# Nanobody substitutions against a bacterial DUF1330 domain-containing protein

Target sequence: MSAYLIVEFTVKDPETYRERYAPIAGQTAKQHAGEVIAGNREFLHGDGSLTSGALVRFTDRETALRWYNSPEFQQLIDVRGVAMDARFSLLDGLPMRADDVRQPV

Starting nanobody, numbered sequentially along the chain: QVQLQESGGGLVQAGGSLRLSCAASGYDLSINGSGWYRQAPGKEREFVAAISAGGSTNYADSVKGRFTISRDNAKNTVYLQMNSLKPEDTAVYYCAAEDFWTNKYGYWGQGTQVTVSS

Modelled complex:
């Protein structure tokens, strides 16, 4: 069952983001089969302090958490804090069809 | 540090062909989409072609059937094959790569000149 990472962020330091964070962080996500499947977020209502957003799909929750907690991603914490304000949250995917839900019972 | 370097531009007669290359360093072109834009003198930069991470392609109407975008992941390079060139194709051609997180073009090359003479 796929897992979905919601990434919300506002870039504070564009040079640090572009040169030191985004390509490396993106590479670590790709190495764990992360795929950005939605972006270009338009903010419609609520707390708009984080202006950008992306939806990243992983094979499952365990894979997404293995990436998030990986040494190669975690070592970017200080660079990320300089580059941007961010919020990461993780959602489980829902079954696409009823027969997918009932099979293993 | 991210660098995109275009090559393969030059002077060619109308009806001719050129192949542009864009080699990336510090950035893996396979993690998101990349593409080509061009800018003629006195005009705004315009879209030419794009290739997604999954390999799907898209072209401006003015180049469909004449230009082909491709990517070699092993060489970390994106190509633009330009056939049946016209004087109106004269421009500086820029390689661009999408930021993995925003899906917006965050990385650009310096450009390579293509001149199509009659």
């Amino acid at each position: 069952m796929s897992a979905y990472l919601i990434v919300e962020f506002t870039v504070k330091d564009p040079e640090t983001y572009r040169e030191r964070y985004a390509p490396i962080a993106g590479q670590t996500a790709k190495q764990h089969a992360g795929e950005v499947i939605a972006g270009n977020r338009e903010f419609l209502h609520g707390d708009g302090s984080l202006t950008s957003g992306a939806l990243v799909r992983f094979t499952d929750r365990e894979t997404a958490l293995r990436w998030y907690n990986s040494p190669e991603f975690q070592q970017l914490i200080d660079v990320r804090g300089v580059a941007m304000d961010a919020r990461f949250s993780l959602l489980d995917g829902l079954p696409m069809r009823a027969d997918d839900v009932r099979q293993p019972v | 540090q991210v660098q995109l370097q275009e090559s393969g531009g030059g002077l060619v007669q109308a009806g001719g062909s050129l192949r542009l290359s864009c080699a990336a360093s510090g950035y893996d072109l396979s993690i998101n989409g990349s593409g080509w834009y061009r800018q003629a003198p006195g005009k705004e930069r315009e879209f030419v072609a794009a290739i997604s991470a999954g390999g799907s392609t898209n072209y401006a109407d003015s180049v469909k059937g004449r230009f082909t975008i491709s990517r070699d992941n092993a060489k970390n390079t994106v190509y633009l094959q330009m056939n049946s060139l016209k004087p109106e194709d004269t421009a500086v051609y820029y390689c661009a790569a999408e930021d993995f997180w925003t899906n917006k073009y965050g990385y650009w090359g310096q450009g390579t000149q293509v001149t199509v003479s009659s």

All structures and binding effects here are model predictions, and experiments might show something different.

## Round 1: Ile31Trp/Asp99Phe

What happens when CDR1 and CDR3 each take an aromatic residue?

Predicted affinity is far lower, and the starting design remains the parent. Ile31 packs against the target helix at Gly26 and Lys30, while Asp99 hydrogen-bonds to target Tyr17. The variant has no reliable pose. Tryptophan may crowd the helix, and phenylalanine cannot keep the hydrogen bond, but either could be responsible.

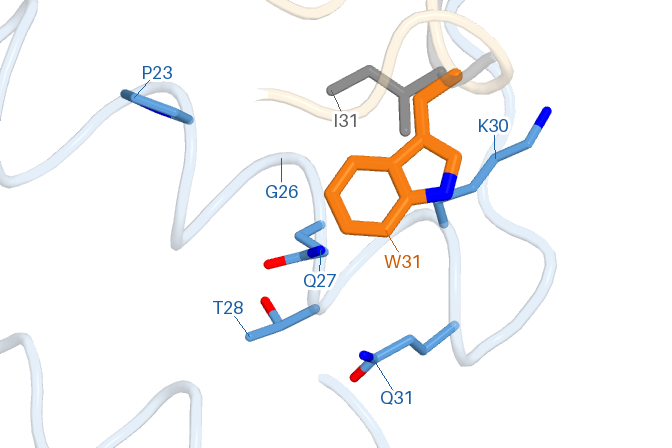
Ile31Trp laid onto the parent's pose near target Gly26, Gln27 and Lys30, with the old side chain gray, the new orange and target residues blue. The close-ups each come from a single predicted structure, whose polar contacts are dashed; the discussion ignores those that don't recur across predictions.

## Round 2: Phe100Leu/Gly106Asn

How does CDR3 respond to a smaller hydrophobe and an added amide?

The pair scores far below the parent and is dropped. Phe100 lies against target Gly26, Ala29 and Val36, and Gly106 grazes target Arg18. With no dependable placement for the variant, contacts cannot show which substitution matters.

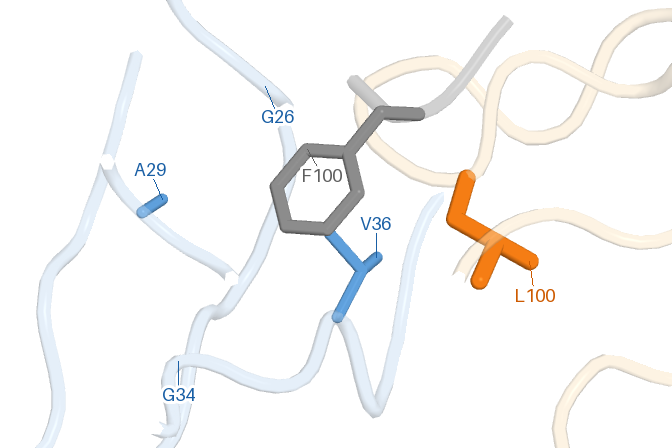
Phe100Leu laid onto the parent's pose near target Gly26, Ala29 and Val36.

## Round 3: Gly54Arg/Asn58Lys/Asn103Gln

What comes of two positive charges in CDR2 and a longer amide in CDR3?

The combination is computed to be favorable and becomes the parent. Where Gly54 had no lasting contact, arginine forms a salt bridge with target Glu35, despite the like charge of target Arg57 nearby. Gln103 packs against target Val36, which asparagine only brushed, and position 58 stays uninvolved. Binder Ile31 also gains packing on target Gln27, and binder Lys104 a hydrogen bond to target Asn40. Longer reach plausibly helps, though no substitution is isolated.

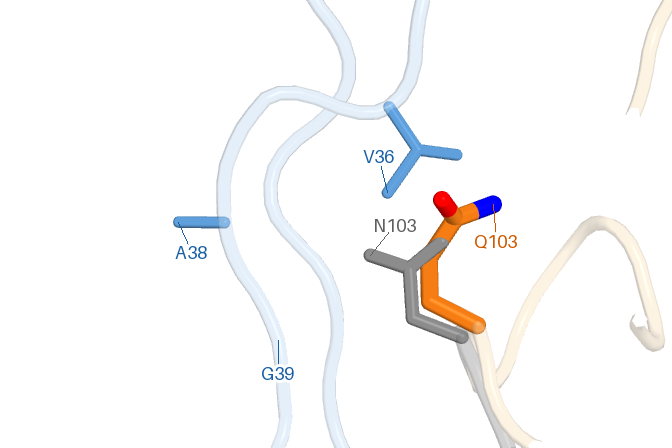
Asn103Gln beside target Val36, Ala38 and Gly39.

## Round 4: Phe100Met/Gly106Ala

What do a flexible chain and an added methyl do in CDR3?

Predicted affinity is essentially unchanged, so the parent stays. Met100 keeps target Gly26 and Val36 but gives up Ala29, while Ala106, like glycine, only skims target Arg18. Binder Trp101 loses target Trp67, and the Lys104 hydrogen bond disappears. Position 100 apparently does not require a ring.

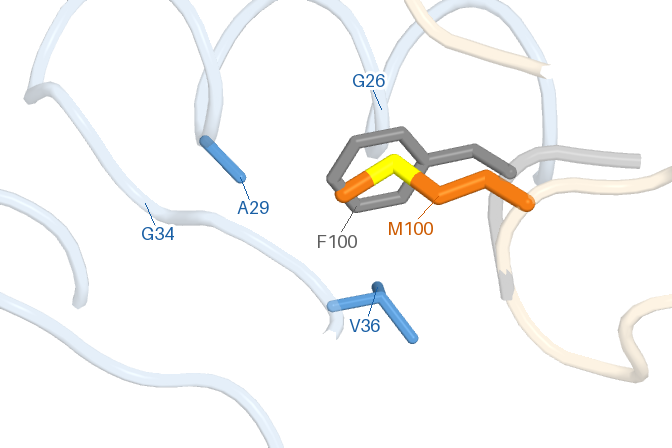
Phe100Met near target Gly26, Ala29 and Val36.

## Round 5: Tyr27Leu/Gly106Leu

How does leucine fare at these CDR1 and CDR3 positions?

The pair is predicted to strengthen binding greatly, and both are carried forward. Leu27 packs on target Pro23 as tyrosine did. Leu106 now rests against target Tyr17 and Arg18, whose ring and aliphatic stem suit a nonpolar partner. That added packing is a likely explanation, although Leu27 may contribute.

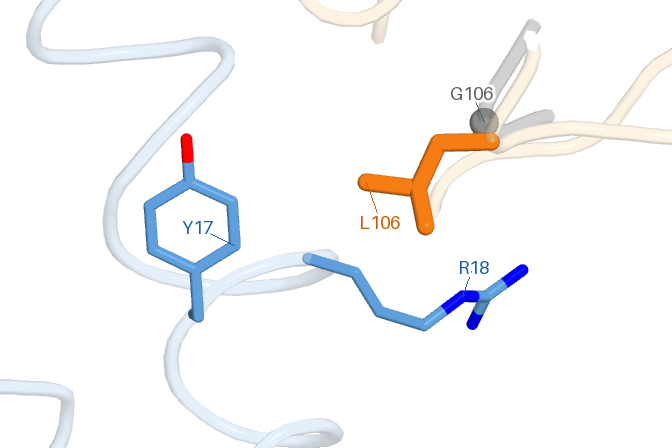
Gly106Leu beside target Tyr17 and Arg18.

## Round 6: Asp99Leu/Phe100Met

What follows from placing leucine and methionine side by side in CDR3?

The result is computed to be strongly unfavorable, and the parent stands. No trustworthy pose emerges. Met100 was tolerated in round 4, so suspicion falls on Leu99, which resembles aspartate in shape but cannot hydrogen-bond to target Tyr17.

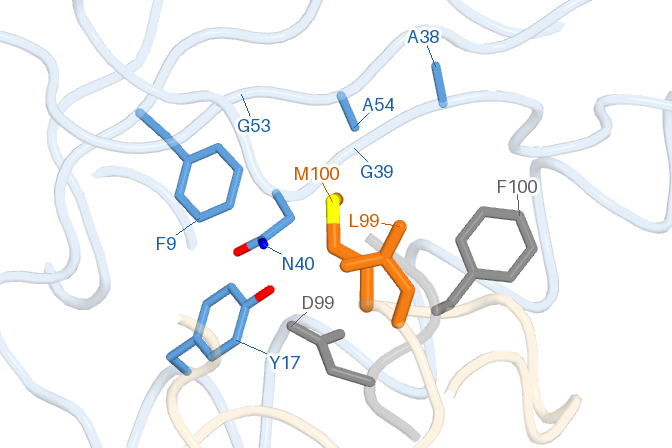
Asp99Leu/Phe100Met with target Phe9, Tyr17 and Asn40.

## Round 7: Trp101Leu/Tyr107His

What is the effect of shrinking two CDR3 aromatics?

This variant scores far below the parent and is set aside. Trp101 nestles between the target's helix (Ala22, Ala25, Gly26) and strands (Val7, Phe9, Val56), also touching Trp67 and hydrogen-bonding to the Ala22 backbone. Leucine reaches only target Phe9 and Ala54. His107 still packs on target Arg18 but lacks tyrosine's hydrogen bond to its backbone, and binder Gln103 leaves target Val36. An underfilled pocket and lost hydrogen bonds probably share the cost.

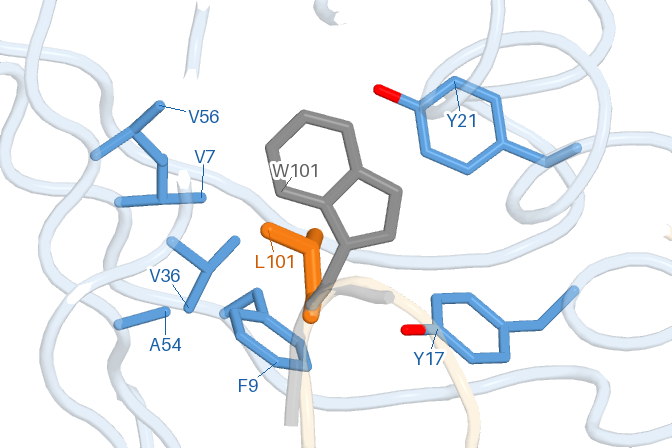
Trp101Leu among target Val7, Phe9, Ala54 and Val56.

## Round 8: Asp28Asn/Trp101Ile/Lys104Leu

How do an amide in CDR1 and two aliphatic residues in CDR3 perform?

Predicted affinity is much lower, and none is kept. The nanobody adopts a different pose. Asn28 lacks aspartate's hydrogen bond and packing with target Gln27, and Ile101 meets target Phe9, Val36 and Ala54 but not the helix. Leu104 finds target Val11, whereas lysine grazed target Asn40. These new nonpolar contacts seem a poor replacement for the tryptophan's fit.

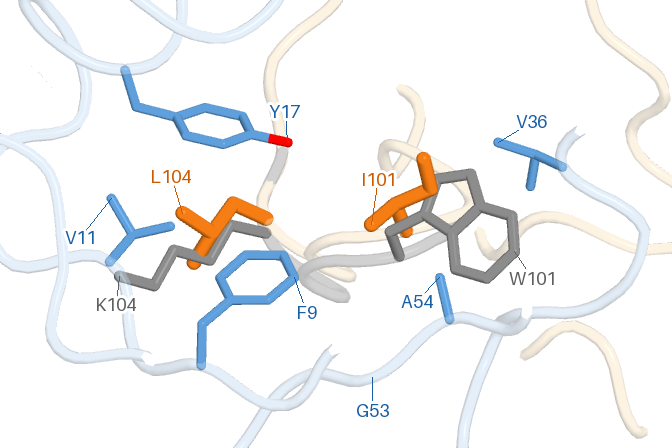
Trp101Ile/Lys104Leu, with the old binder laid onto the new pose, near target Phe9, Val11, Val36 and Ala54.

## Round 9: Trp101Met/Tyr107Asp

What if those CDR3 rings become methionine and aspartate?

The substitutions are predicted to weaken binding sharply and are discarded. The pose is uncertain. Methionine lacks the indole NH that bonds to target Ala22, and aspartate, though opposite in charge to target Arg18, probably cannot replace tyrosine's packing and backbone bond there.

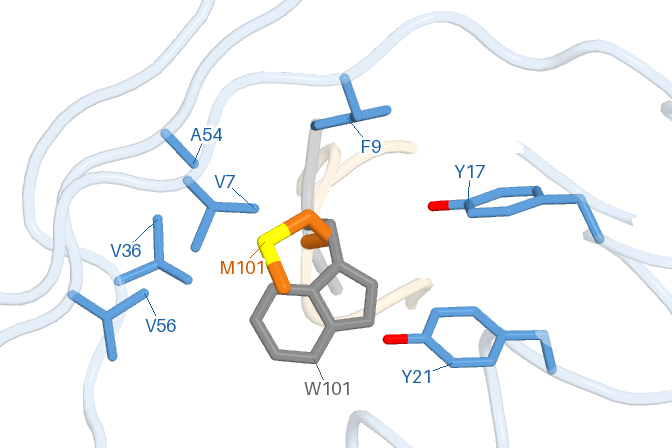
Trp101Met near target Val7, Phe9 and Val56.

## Round 10: Asp28His/Trp101Ile/Tyr107Phe

How does histidine in CDR1 combine with isoleucine and phenylalanine in CDR3?

The trio scores far below the parent, which is retained. No convincing pose is found. Phe107 lacks the hydroxyl available to the target Arg18 backbone, and His28 may disturb the bond to target Gln27. With Trp101 also gone, neither can be judged alone.

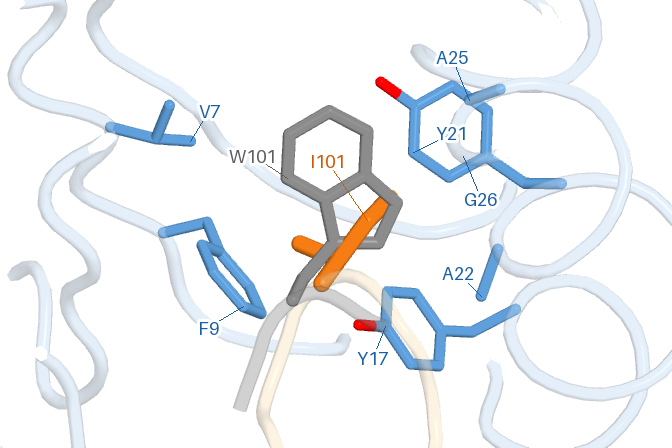
Trp101Ile laid onto the parent's pose near target Phe9, Ala22, Ala25 and Gly26.

## Round 11: Arg54His/Leu106Ile

What do histidine in CDR2 and leucine's isomer in CDR3 change?

The variant scores about level with the parent and does not replace it. His54 only brushes target Lys30 and Glu35, and Ile106 keeps target Arg18 but loses Tyr17. Binder Asp28 loses its bond to target Gln27, and Trp101 its contact with target Phe9. These losses cost surprisingly little, suggesting that neither they nor the Arg54 salt bridge are essential.

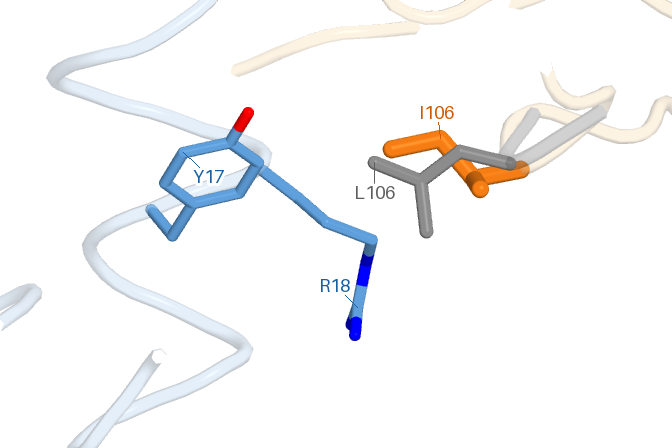
Leu106Ile beside target Tyr17 and Arg18.

## Round 12: Ile31Leu/Arg54Gly/Gln103Phe

What results from one substitution in each CDR?

Together they are computed to be highly unfavorable and are not adopted. Leu31 still packs on target Gln27 and Lys30, and Phe103 on target Val36, while Gly54 forfeits the Glu35 salt bridge. Binder Asp28 loses its hydrogen bond, and Trp101 loses target Phe9 and Trp67. Round 11 tolerated similar losses, so contacts do not fully explain the drop.

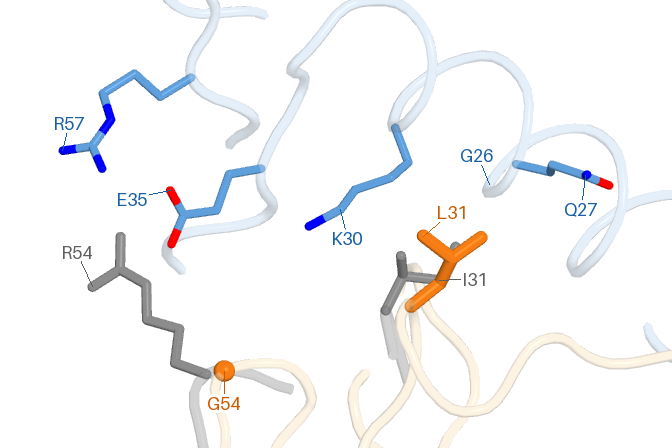
Ile31Leu/Arg54Gly with target Gln27, Lys30, Glu35 and Arg57.

## Round 13: Phe100Leu/Trp101Ser/Thr102Tyr

How does the design respond when three consecutive CDR3 residues change?

Predicted affinity is far lower, leaving the parent in place. The variant cannot be positioned reliably. Serine would leave the tryptophan's pocket largely empty, and tyrosine adds bulk where Thr102 packs on target Phe9. Leu100's share is unknown.

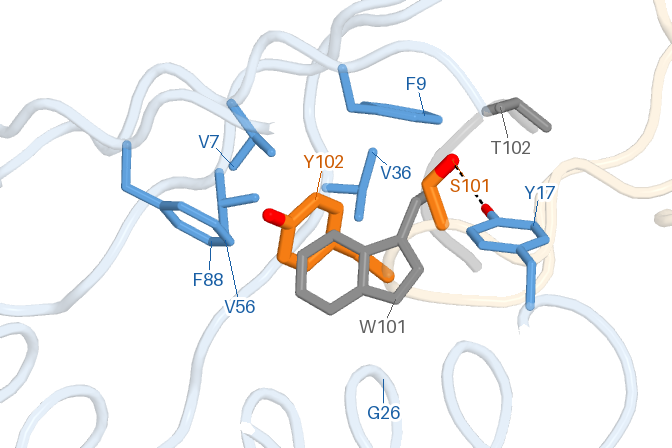
Trp101Ser/Thr102Tyr near target Val7, Phe9 and Val56.

## Round 14: Asp28Leu/Asp99Gly

What happens when CDR1 and CDR3 each give up an aspartate?

The pair is predicted to weaken binding severely and is dropped. No clear pose remains. Neither replacement has a side chain that can hydrogen-bond, so losing the links to target Gln27 and Tyr17 is a plausible cause.

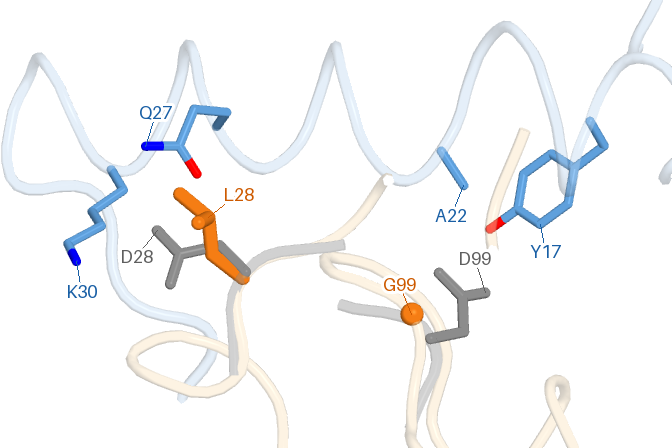
Asp28Leu/Asp99Gly laid onto the parent's pose near target Tyr17, Gln27 and Lys30.

## Round 15: Leu27Arg/Arg54Lys

How do arginine in CDR1 and lysine in CDR2 fare?

They score far below the parent and are not kept. Arg27 makes only glancing contact with target Pro23, a nonpolar surface that probably suits leucine better. Lys54 retains the charge but makes no lasting contact, even with target Glu35. As in round 11, binder Asp28 loses its hydrogen bond and Trp101 leaves target Phe9, so position 27 is the more distinctive suspect.

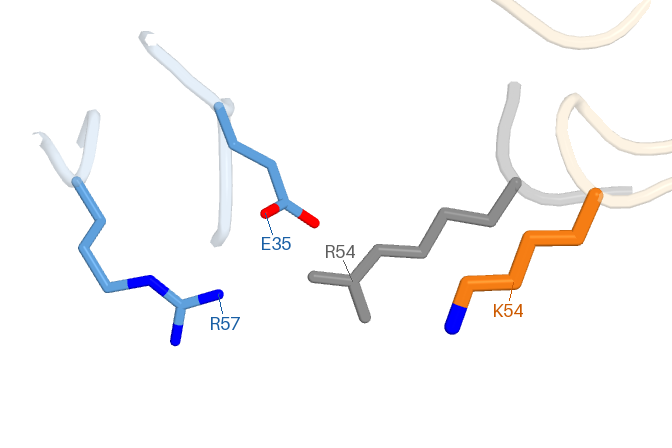
Arg54Lys near target Glu35 and Arg57.

## Round 16: Leu106Tyr/Tyr107Leu

What does exchanging these CDR3 neighbors do?

The swap is computed to be very unfavorable, and the parent holds. Its pose is unresolved. Tyr106 may be too bulky beside target Tyr17 and Arg18, while leucine's side chain at 107 cannot bond to the Arg18 backbone.

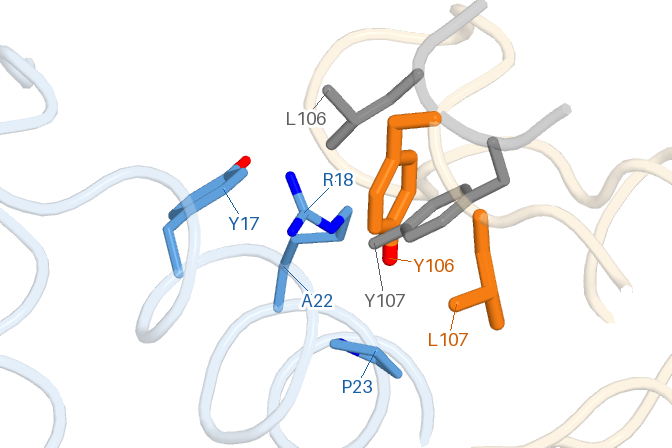
Leu106Tyr/Tyr107Leu with target Tyr17, Arg18, Ala22 and Pro23.

## Round 17: Leu27Pro/Asp99Gln

What is the effect of proline in CDR1 with glutamine in CDR3?

Predicted affinity is much lower, so neither is carried forward. There is no credible pose. Proline may distort the loop facing target Pro23. Glutamine can hydrogen-bond, but it is longer than aspartate and uncharged, and may meet target Tyr17 poorly.

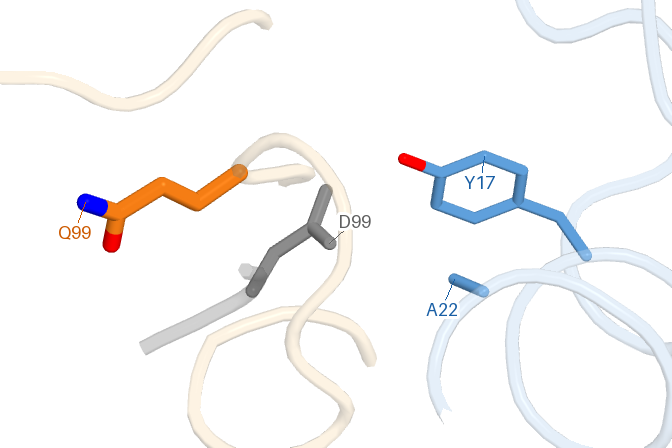
Asp99Gln near target Tyr17 and Ala22.

## Round 18: Gly26Leu/Phe100Leu

How does leucine perform at binder positions 26 in CDR1 and 100 in CDR3?

The pair scores far above the parent and replaces it. Leu26 only grazes target Pro23, as glycine did, and Leu100 keeps target Val36 while releasing target Gly26 and Ala29. Binder Trp101 trades target Val56 and Trp67 for Val36. Binder Gln103 moves from Val36 to pack on target Gly39 and hydrogen-bond to the Asn40 backbone. The smaller residue may let CDR3 settle differently, but neither substitution is isolated. Phe100Leu also appeared in rounds 2 and 13, so its outcome seems to depend on the accompanying residues.

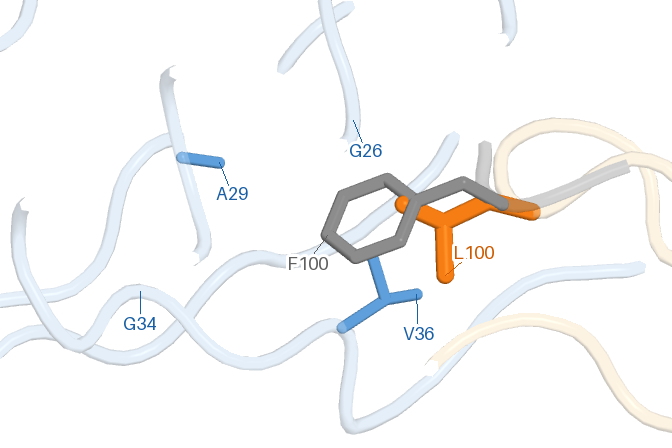
Phe100Leu near target Gly26, Ala29 and Val36.

## The final design

The round 18 variant is best overall, with a confidently modelled interface and predicted affinity far higher than the start. It carries Gly26Leu/Tyr27Leu/Gly54Arg/Asn58Lys/Phe100Leu/Asn103Gln/Gly106Leu.

Final sequence: QVQLQESGGGLVQAGGSLRLSCAASLLDLSINGSGWYRQAPGKEREFVAAISARGSTKYADSVKGRFTISRDNAKNTVYLQMNSLKPEDTAVYYCAAEDLWTQKYLYWGQGTQVTVSS

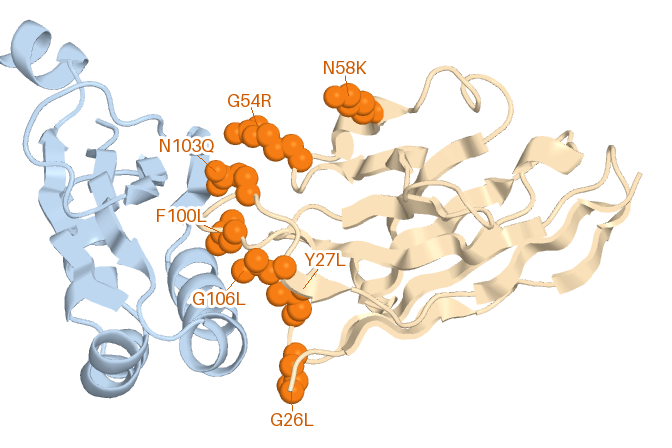
The whole final complex, with the target pale blue, the binder pale orange and side chains that differ from the start as orange spheres.

## What this target wants

The predictions favor an interface centered on CDR3. Binder Trp101 fills the space between the target's helix and strands and bonds to the Ala22 backbone. Binder Asp99 supplies a short hydrogen-bonding side chain for target Tyr17, and Tyr107 a ring and hydroxyl for target Arg18. Every variant replacing one of these scores far lower, though always alongside other substitutions.

Around that core, the predictions favor medium hydrophobes: leucine at binder 27 against target Pro23, at 100 against Val36, and leucine or isoleucine at 106 by the Tyr17 and Arg18 patch. Polar partners suit the edges, with binder Gln103 at target Asn40, Asp28 at Gln27 and Lys30, and Arg54 at Glu35, although that last salt bridge appears dispensable.

The results argue against shrinking Trp101 or replacing Asp99 or Tyr107, and more tentatively against arginine or proline at binder 27 and bulky aromatics at 31, 102, 103 or 106.